User: What are the two sequences?

Advisor: The target, a bacterial HicB family antitoxin, is: MNLIIEIEQEEDGRWIAEVPDIPGALAYGHTREEAIARVKALSLRVIAERMENGEAVPEMNDVFSVTA

The starting antibody Fv is: VH: EVQLVESGGGLVQPGGSLRLSCAASGFYFGTSQIHWVRQAPGKGLEWVASIIPVAGTSYYADSVKGRFTISADTSKNTAYLQMNSLRAEDTAVYYCARFNYERVGGKYVPKSYWGQGTLVTVSS VL: DIQMTQSPSSLSASVGDRVTITCRASQDIYDHLAWYQQKPGKAPKLLIYSASSLQSGVPSRFSGSRSGTDFTLTISSLQPEDFATYYCQQDDFDSLIITFGQGTKVEIK

The two are predicted to dock like this:
Amino acid sequence: MNLIIEIEQEEDGRWIAEVPDIPGALAYGHTREEAIARVKALSLRVIAERMENGEAVPEMNDVFSVTA
Amino acid sequence: EVQLVESGGGLVQPGGSLRLSCAASGFYFGTSQIHWVRQAPGKGLEWVASIIPVAGTSYYADSVKGRFTISADTSKNTAYLQMNSLRAEDTAVYYCARFNYERVGGKYVPKSYWGQGTLVTVSS
Amino acid sequence: DIQMTQSPSSLSASVGDRVTITCRASQDIYDHLAWYQQKPGKAPKLLIYSASSLQSGVPSRFSGSRSGTDFTLTISSLQPEDFATYYCQQDDFDSLIITFGQGTKVEIK
């Protein structure tokens, strides 16, 4: 799984980061690193919520292995 | 189309409880900022509480802290306001609102969308 | 906390008048200010965002401006449908806390 982060600095000096493939995954930070960290965390919470609601998340199929 | 529909208002005695609901549609609920804003009869707008549903991060106005709890159920696209220990001063129309950034002309701009409100009356 | 001081609390004007409403922030909020219109029995309606940007579908007679911590909503030629109460609102969505001004009731003579 490879999720793309798009990031830019706004005129007021804040950084805004977005993960286009994850709905509503948009976060501000006071630094570039903070915005990236926040949008990653938000994206993972969205993925976790989809799993808990019974949705298929094929992007995560190869992240975990189940032993037979 | 963004829609927010409040329900659960009514008449309640002081010290009582009510739970308000805000049913959301037309946008991704999980990452939205969902707010409750109230307006007492003849008075201005007062912010009450906010939440980001998937994060559970919530904030409260001092006037309601300890008495009100905001929550969200992402499987139902619904936010809630549990109001306990109600006082006459809590009498108001309660609005549910979504505050989020939208991309307009290559920049992210803050926007808000509001429901029609639900009336809570706290009276003996 | 940031306080928003809005003035006047009410005003009366005739159709066609130029109306101005001001809002002062207690500290620098950049352009993080919105203006709302509220008619009796209705939810607030967003007019202006980011201090001066006109929301889609809002008539061009509405405009917003900023000078430092002073913000102004202007209605260039008041119409009968502009009878309403107007609020300024500050937020920086990062904190999830928002603040409203006290409101300005605009009455048509």

User: Where is the site?

Advisor: It spans the target's helical Arg38, Leu42, Arg45, Val46 and Glu49, loop residues Asp12, Pro23 and Gly24, and a strand surface including Arg14, Ile16, Glu18, Leu26 and Tyr28. Numbering is sequential along each chain, with no antibody scheme. All structures and outcomes here are computed, not measured.

User: What does light Y30F/F93Y do?

Advisor: Light Tyr30 rests against target Asp12, while light Phe93 has no lasting contact. The predicted effect is positive, and this mutant becomes the running best. Phe30 still meets Asp12 and Tyr93 makes no steady contact, so the contacts don't explain the gain.

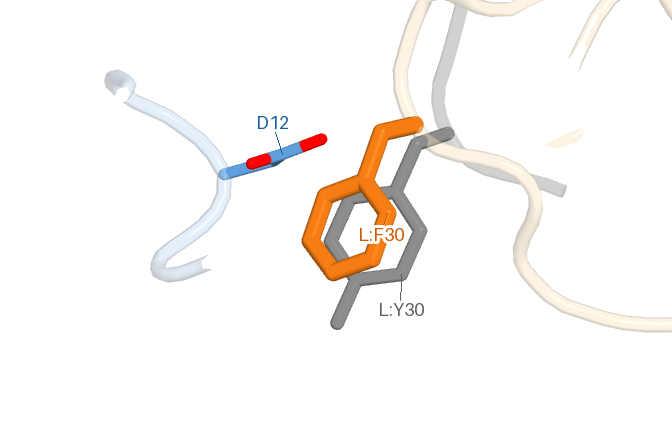
Light Y30F is shown by target Asp12, with the old side chain gray, the new one orange and target residues blue. In every panel, a dashed line is a polar contact in that particular model; the text goes by what most predictions agree on, which may be fewer bonds.

User: And heavy F99L with light F30Y?

Advisor: Heavy Phe99 has no stable target contact, and light Phe30 lies on Asp12. The mutant ranks lower and is dropped. Tyr30 adds target Glu11, but heavy Thr31 loses its hydrogen bond to target Gly24, and heavy Tyr101 leaves target Tyr28. Phe99 may support the heavy loops, though its edit isn't isolated.

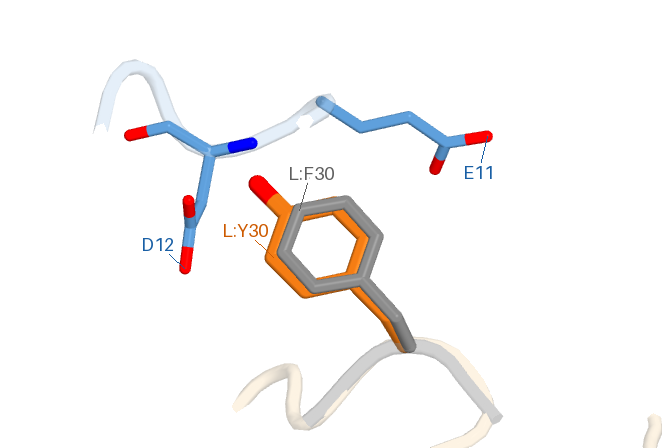
Light F30Y is shown by target Glu11 and Asp12, with the old binder overlaid on the new pose.

User: What about light F30L/D94K?

Advisor: Light Phe30 touches Asp12, while light Asp94 now pairs with target Arg14 and contacts target Tyr28. The modelled interaction gets weaker. Leu30 keeps its contact, and Lys94 hydrogen-bonds to target His30 but puts positive charge near Arg14. Light His32 also loses its bond to Asp12. Repulsion plausibly contributes, and neither edit stays.

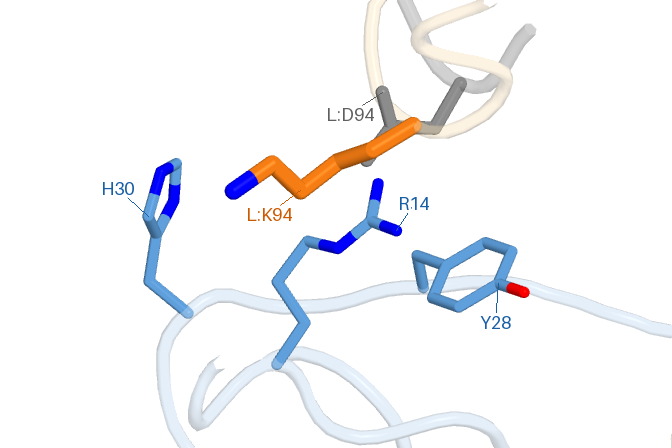
Light D94K is shown with target Arg14, Tyr28 and His30.

User: How does heavy V54I with light D94T fare?

Advisor: Heavy Val54 sits against target Arg45 and Glu49, and light Asp94 has its salt bridge to Arg14. The pair is predicted to weaken binding and is discarded. Ile54 additionally reaches target Val46, while Thr94 keeps only target Tyr28. Losing the charge pair may outweigh the extra packing.

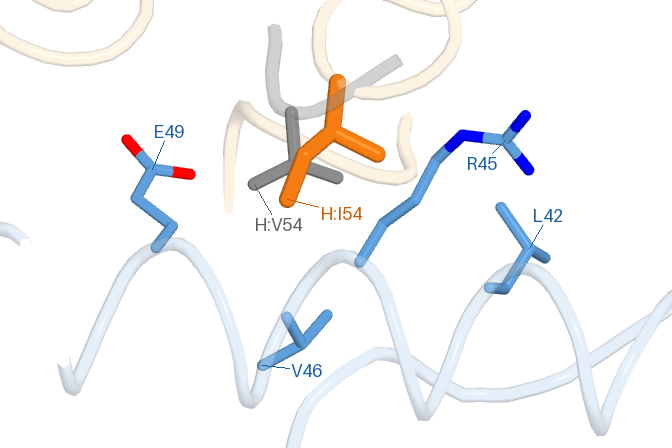
Heavy V54I is shown with target Leu42, Arg45, Val46 and Glu49.

User: What happens with heavy Y28N?

Advisor: Heavy Tyr28 covers target Pro23 and Val46. The mutant ranks far lower, so tyrosine stays. No reliable pose emerges, but a small polar amide is probably a poor substitute for a ring on this nonpolar patch.

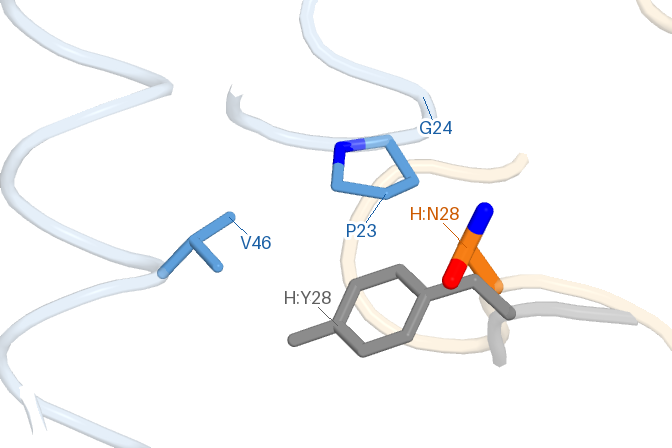
Heavy Y28N is shown with target Pro23, Gly24 and Val46.

User: And heavy A55D with light H32K?

Advisor: Heavy Ala55 grazes target Arg45, and light His32 hydrogen-bonds to Asp12 and Arg14. The predicted effect is neutral, leaving the running best unchanged. Asp55 settles against Arg45, while Lys32 forms a salt bridge with target Glu10 but sits near the positive Arg14. Gains and costs may cancel.

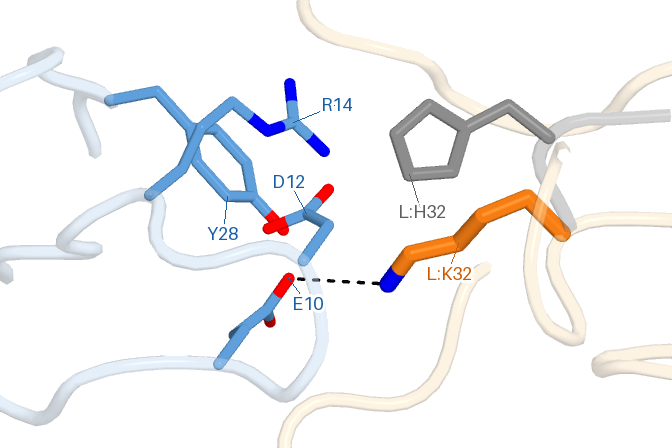
Light H32K is shown with target Glu10, Asp12, Arg14 and Tyr28.

User: What does heavy T31H do?

Advisor: Heavy Thr31 hydrogen-bonds to the target's Gly24 backbone and nestles against Gly24 and Leu42. The predicted effect is strongly negative, and the edit is dropped. The pose is too uncertain to read, though a ring may be too bulky here.

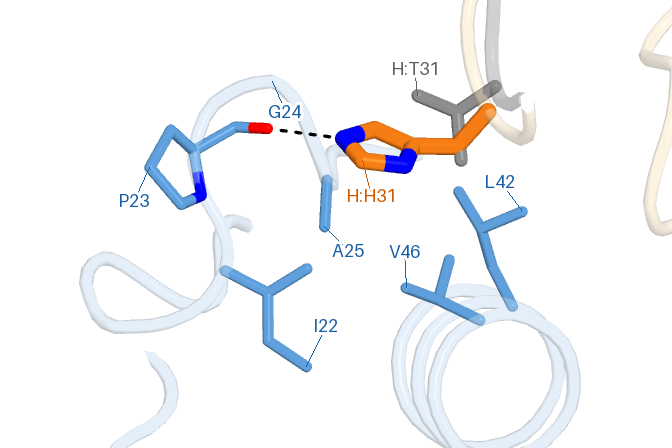
Heavy T31H is shown with target Ile22 to Ala25, Leu42 and Val46.

User: How about heavy T31P/A55E?

Advisor: Heavy Thr31 has those same contacts, and heavy Ala55 only brushes Arg45. The modelled interface improves, giving a new running best. Pro31 gives up the hydrogen bond but touches Gly24, Leu42 and Val46, while Glu55 lies along Leu42 and Arg45. Broader coverage of the helix may explain the gain, which comes even though light Asp94 loses its bridge to Arg14.

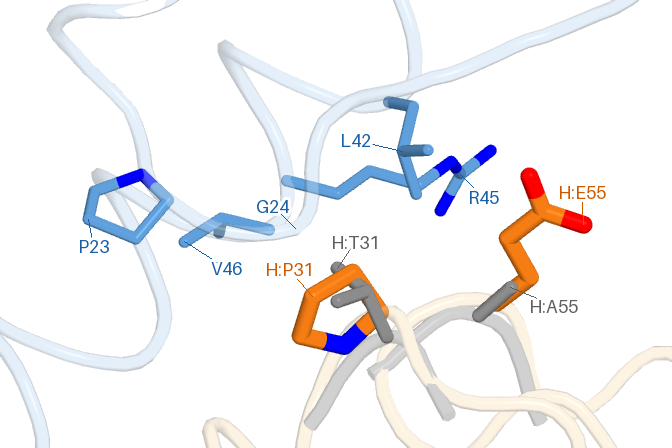
Heavy T31P/A55E is shown with target Pro23, Gly24, Leu42, Arg45 and Val46.

User: What comes of heavy Y101L?

Advisor: Heavy Tyr101 leans on target Leu26 and Tyr28. The edit is predicted to strengthen binding greatly and joins the running best. Leu101 touches the same two residues, so a compact aliphatic side chain probably fits them better. Meanwhile, light Asp92 swaps its salt bridge with Arg14 for a backbone hydrogen bond, and heavy Arg103 loses its bridge to target Glu8.

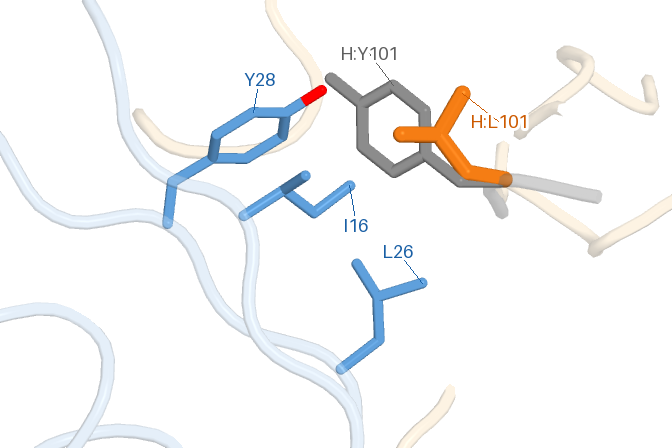
Heavy Y101L is shown with target Ile16, Leu26 and Tyr28.

User: And light D92Y?

Advisor: Light Asp92 makes that backbone hydrogen bond to Arg14. The modelled interface deteriorates, so aspartate stays. Tyr92 leans on Arg14 without the bond, and heavy Arg103 regains Glu8. A small acid likely suits the arginine better than a neutral ring does.

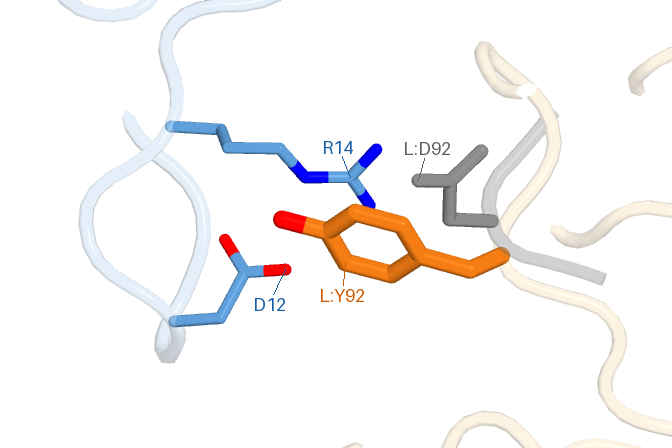
Light D92Y is shown with target Asp12 and Arg14.

User: What about light F30Y/H32R?

Advisor: Light Phe30 contacts Asp12, and light His32 hydrogen-bonds to Asp12 and Arg14. The mutant ranks about the same and isn't adopted. Tyr30 adds Glu11, while Arg32 forms a salt bridge with Asp12 but lies against Arg14. As with lysine, attraction may be offset by repulsion.

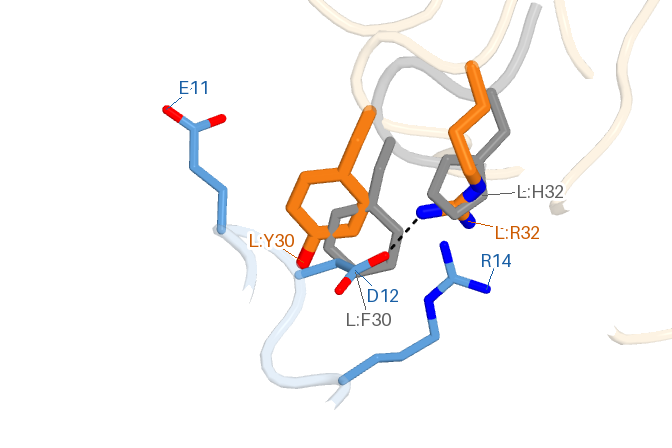
Light F30Y/H32R is shown with target Glu11, Asp12 and Arg14.

User: How does heavy P31Q with light F30K fare?

Advisor: Heavy Pro31 touches Gly24, Leu42 and Val46, and light Phe30 rests on Asp12. The modelled interaction gets much weaker, and both edits are dropped. Gln31 keeps those contacts and hydrogen-bonds to the target's Pro23 backbone, while Lys30 hardly reaches Asp12. Crowding at heavy 31 or lost packing at light 30 could be responsible.

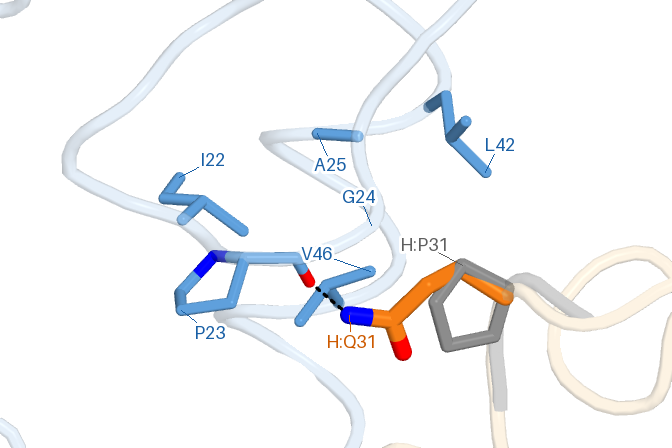
Heavy P31Q is shown with target Ile22 to Ala25, Leu42 and Val46.

User: What does light Y93L do?

Advisor: Light Tyr93 only skims target Tyr28. The predicted effect is negative, so tyrosine stays. Leu93 skims it too, while light Asp92 loses its backbone bond to Arg14, and both it and light Asp94 form salt bridges there. The effect may be indirect, through loop shape.

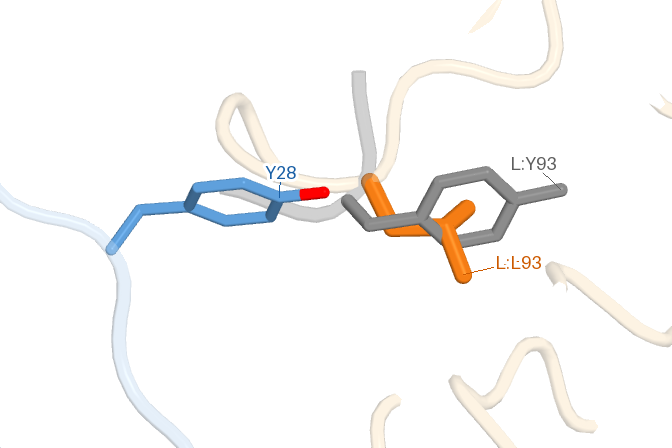
Light Y93L is shown with target Tyr28.

User: And heavy P31T?

Advisor: Heavy Pro31 sits against Gly24, Leu42 and Val46. Predicted binding is essentially unchanged, and proline is kept. Thr31 loses Val46 but hydrogen-bonds to the Pro23 backbone. Either compact residue seems to fit, hinting that heavy Glu55 supplies the gain in T31P/A55E, although the background now differs.

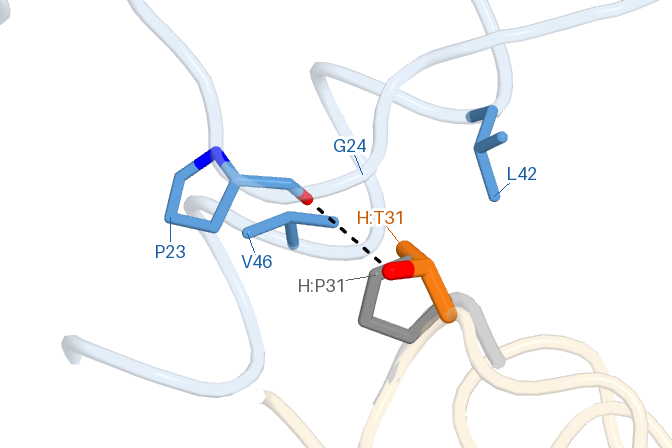
Heavy P31T is shown with target Pro23, Gly24, Leu42 and Val46.

User: What about heavy P31L/L101I?

Advisor: Heavy Pro31 has those same three contacts, and heavy Leu101 touches target Leu26 and Tyr28. The mutant ranks far lower and is discarded. Leu31 adds target Ala25, Ile101 loses target Tyr28, and heavy Glu55 leaves Arg45. Bulk at 31, altered branching at 101, or both may spoil the fit.

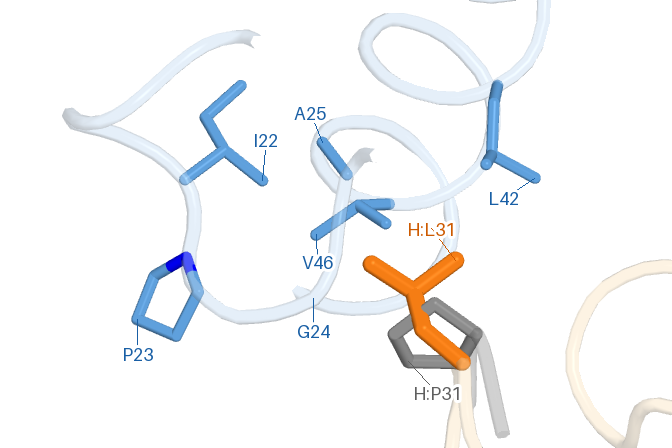
Heavy P31L is shown with target Ile22 to Ala25, Leu42 and Val46.

User: Which design is best overall?

Advisor: The one carrying heavy T31P/A55E/Y101L and light Y30F/F93Y. It ranks far higher than the start and has a confidently predicted interface.

Its sequence is: VH: EVQLVESGGGLVQPGGSLRLSCAASGFYFGPSQIHWVRQAPGKGLEWVASIIPVEGTSYYADSVKGRFTISADTSKNTAYLQMNSLRAEDTAVYYCARFNLERVGGKYVPKSYWGQGTLVTVSS VL: DIQMTQSPSSLSASVGDRVTITCRASQDIFDHLAWYQQKPGKAPKLLIYSASSLQSGVPSRFSGSRSGTDFTLTISSLQPEDFATYYCQQDDYDSLIITFGQGTKVEIK

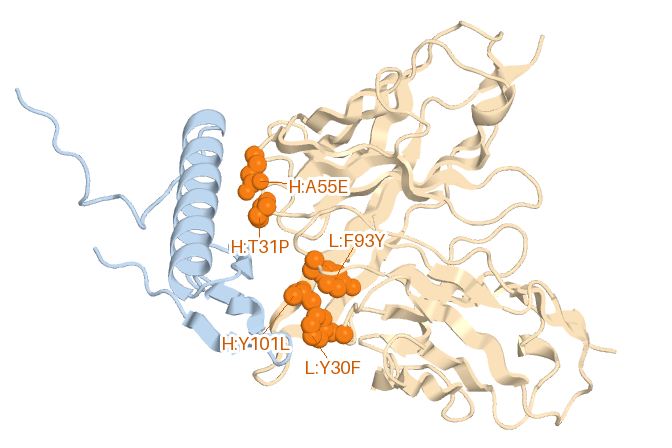
The final complex shows the target in pale blue, the binder in pale orange and the changed side chains as orange spheres.

User: So what does this target want from a binder?

Advisor: The predictions favor well-fitted nonpolar contacts: leucine at heavy 101 against target Leu26 and Tyr28, tyrosine at heavy 28 over target Pro23, and compact proline or threonine at heavy 31 beside target Gly24 and Leu42. Heavy Val54 and Glu55 cover the helix around Arg45. Heavy Thr74, Arg103 and Tyr108 meet target Glu49, Glu6 and Glu18 respectively, but no mutant tests them.

On the light chain, the predictions lean toward rings at 30 and 93, and aspartates at 92 and 94 near target Arg14 and Arg38, with His32 spanning target Asp12 and Arg14. They argue against a small polar residue at heavy 28, bulk at heavy 31 and replacing those aspartates, though several of these lessons rest on paired edits. Mutants adding positive charge near target Arg14 bring no predicted gain.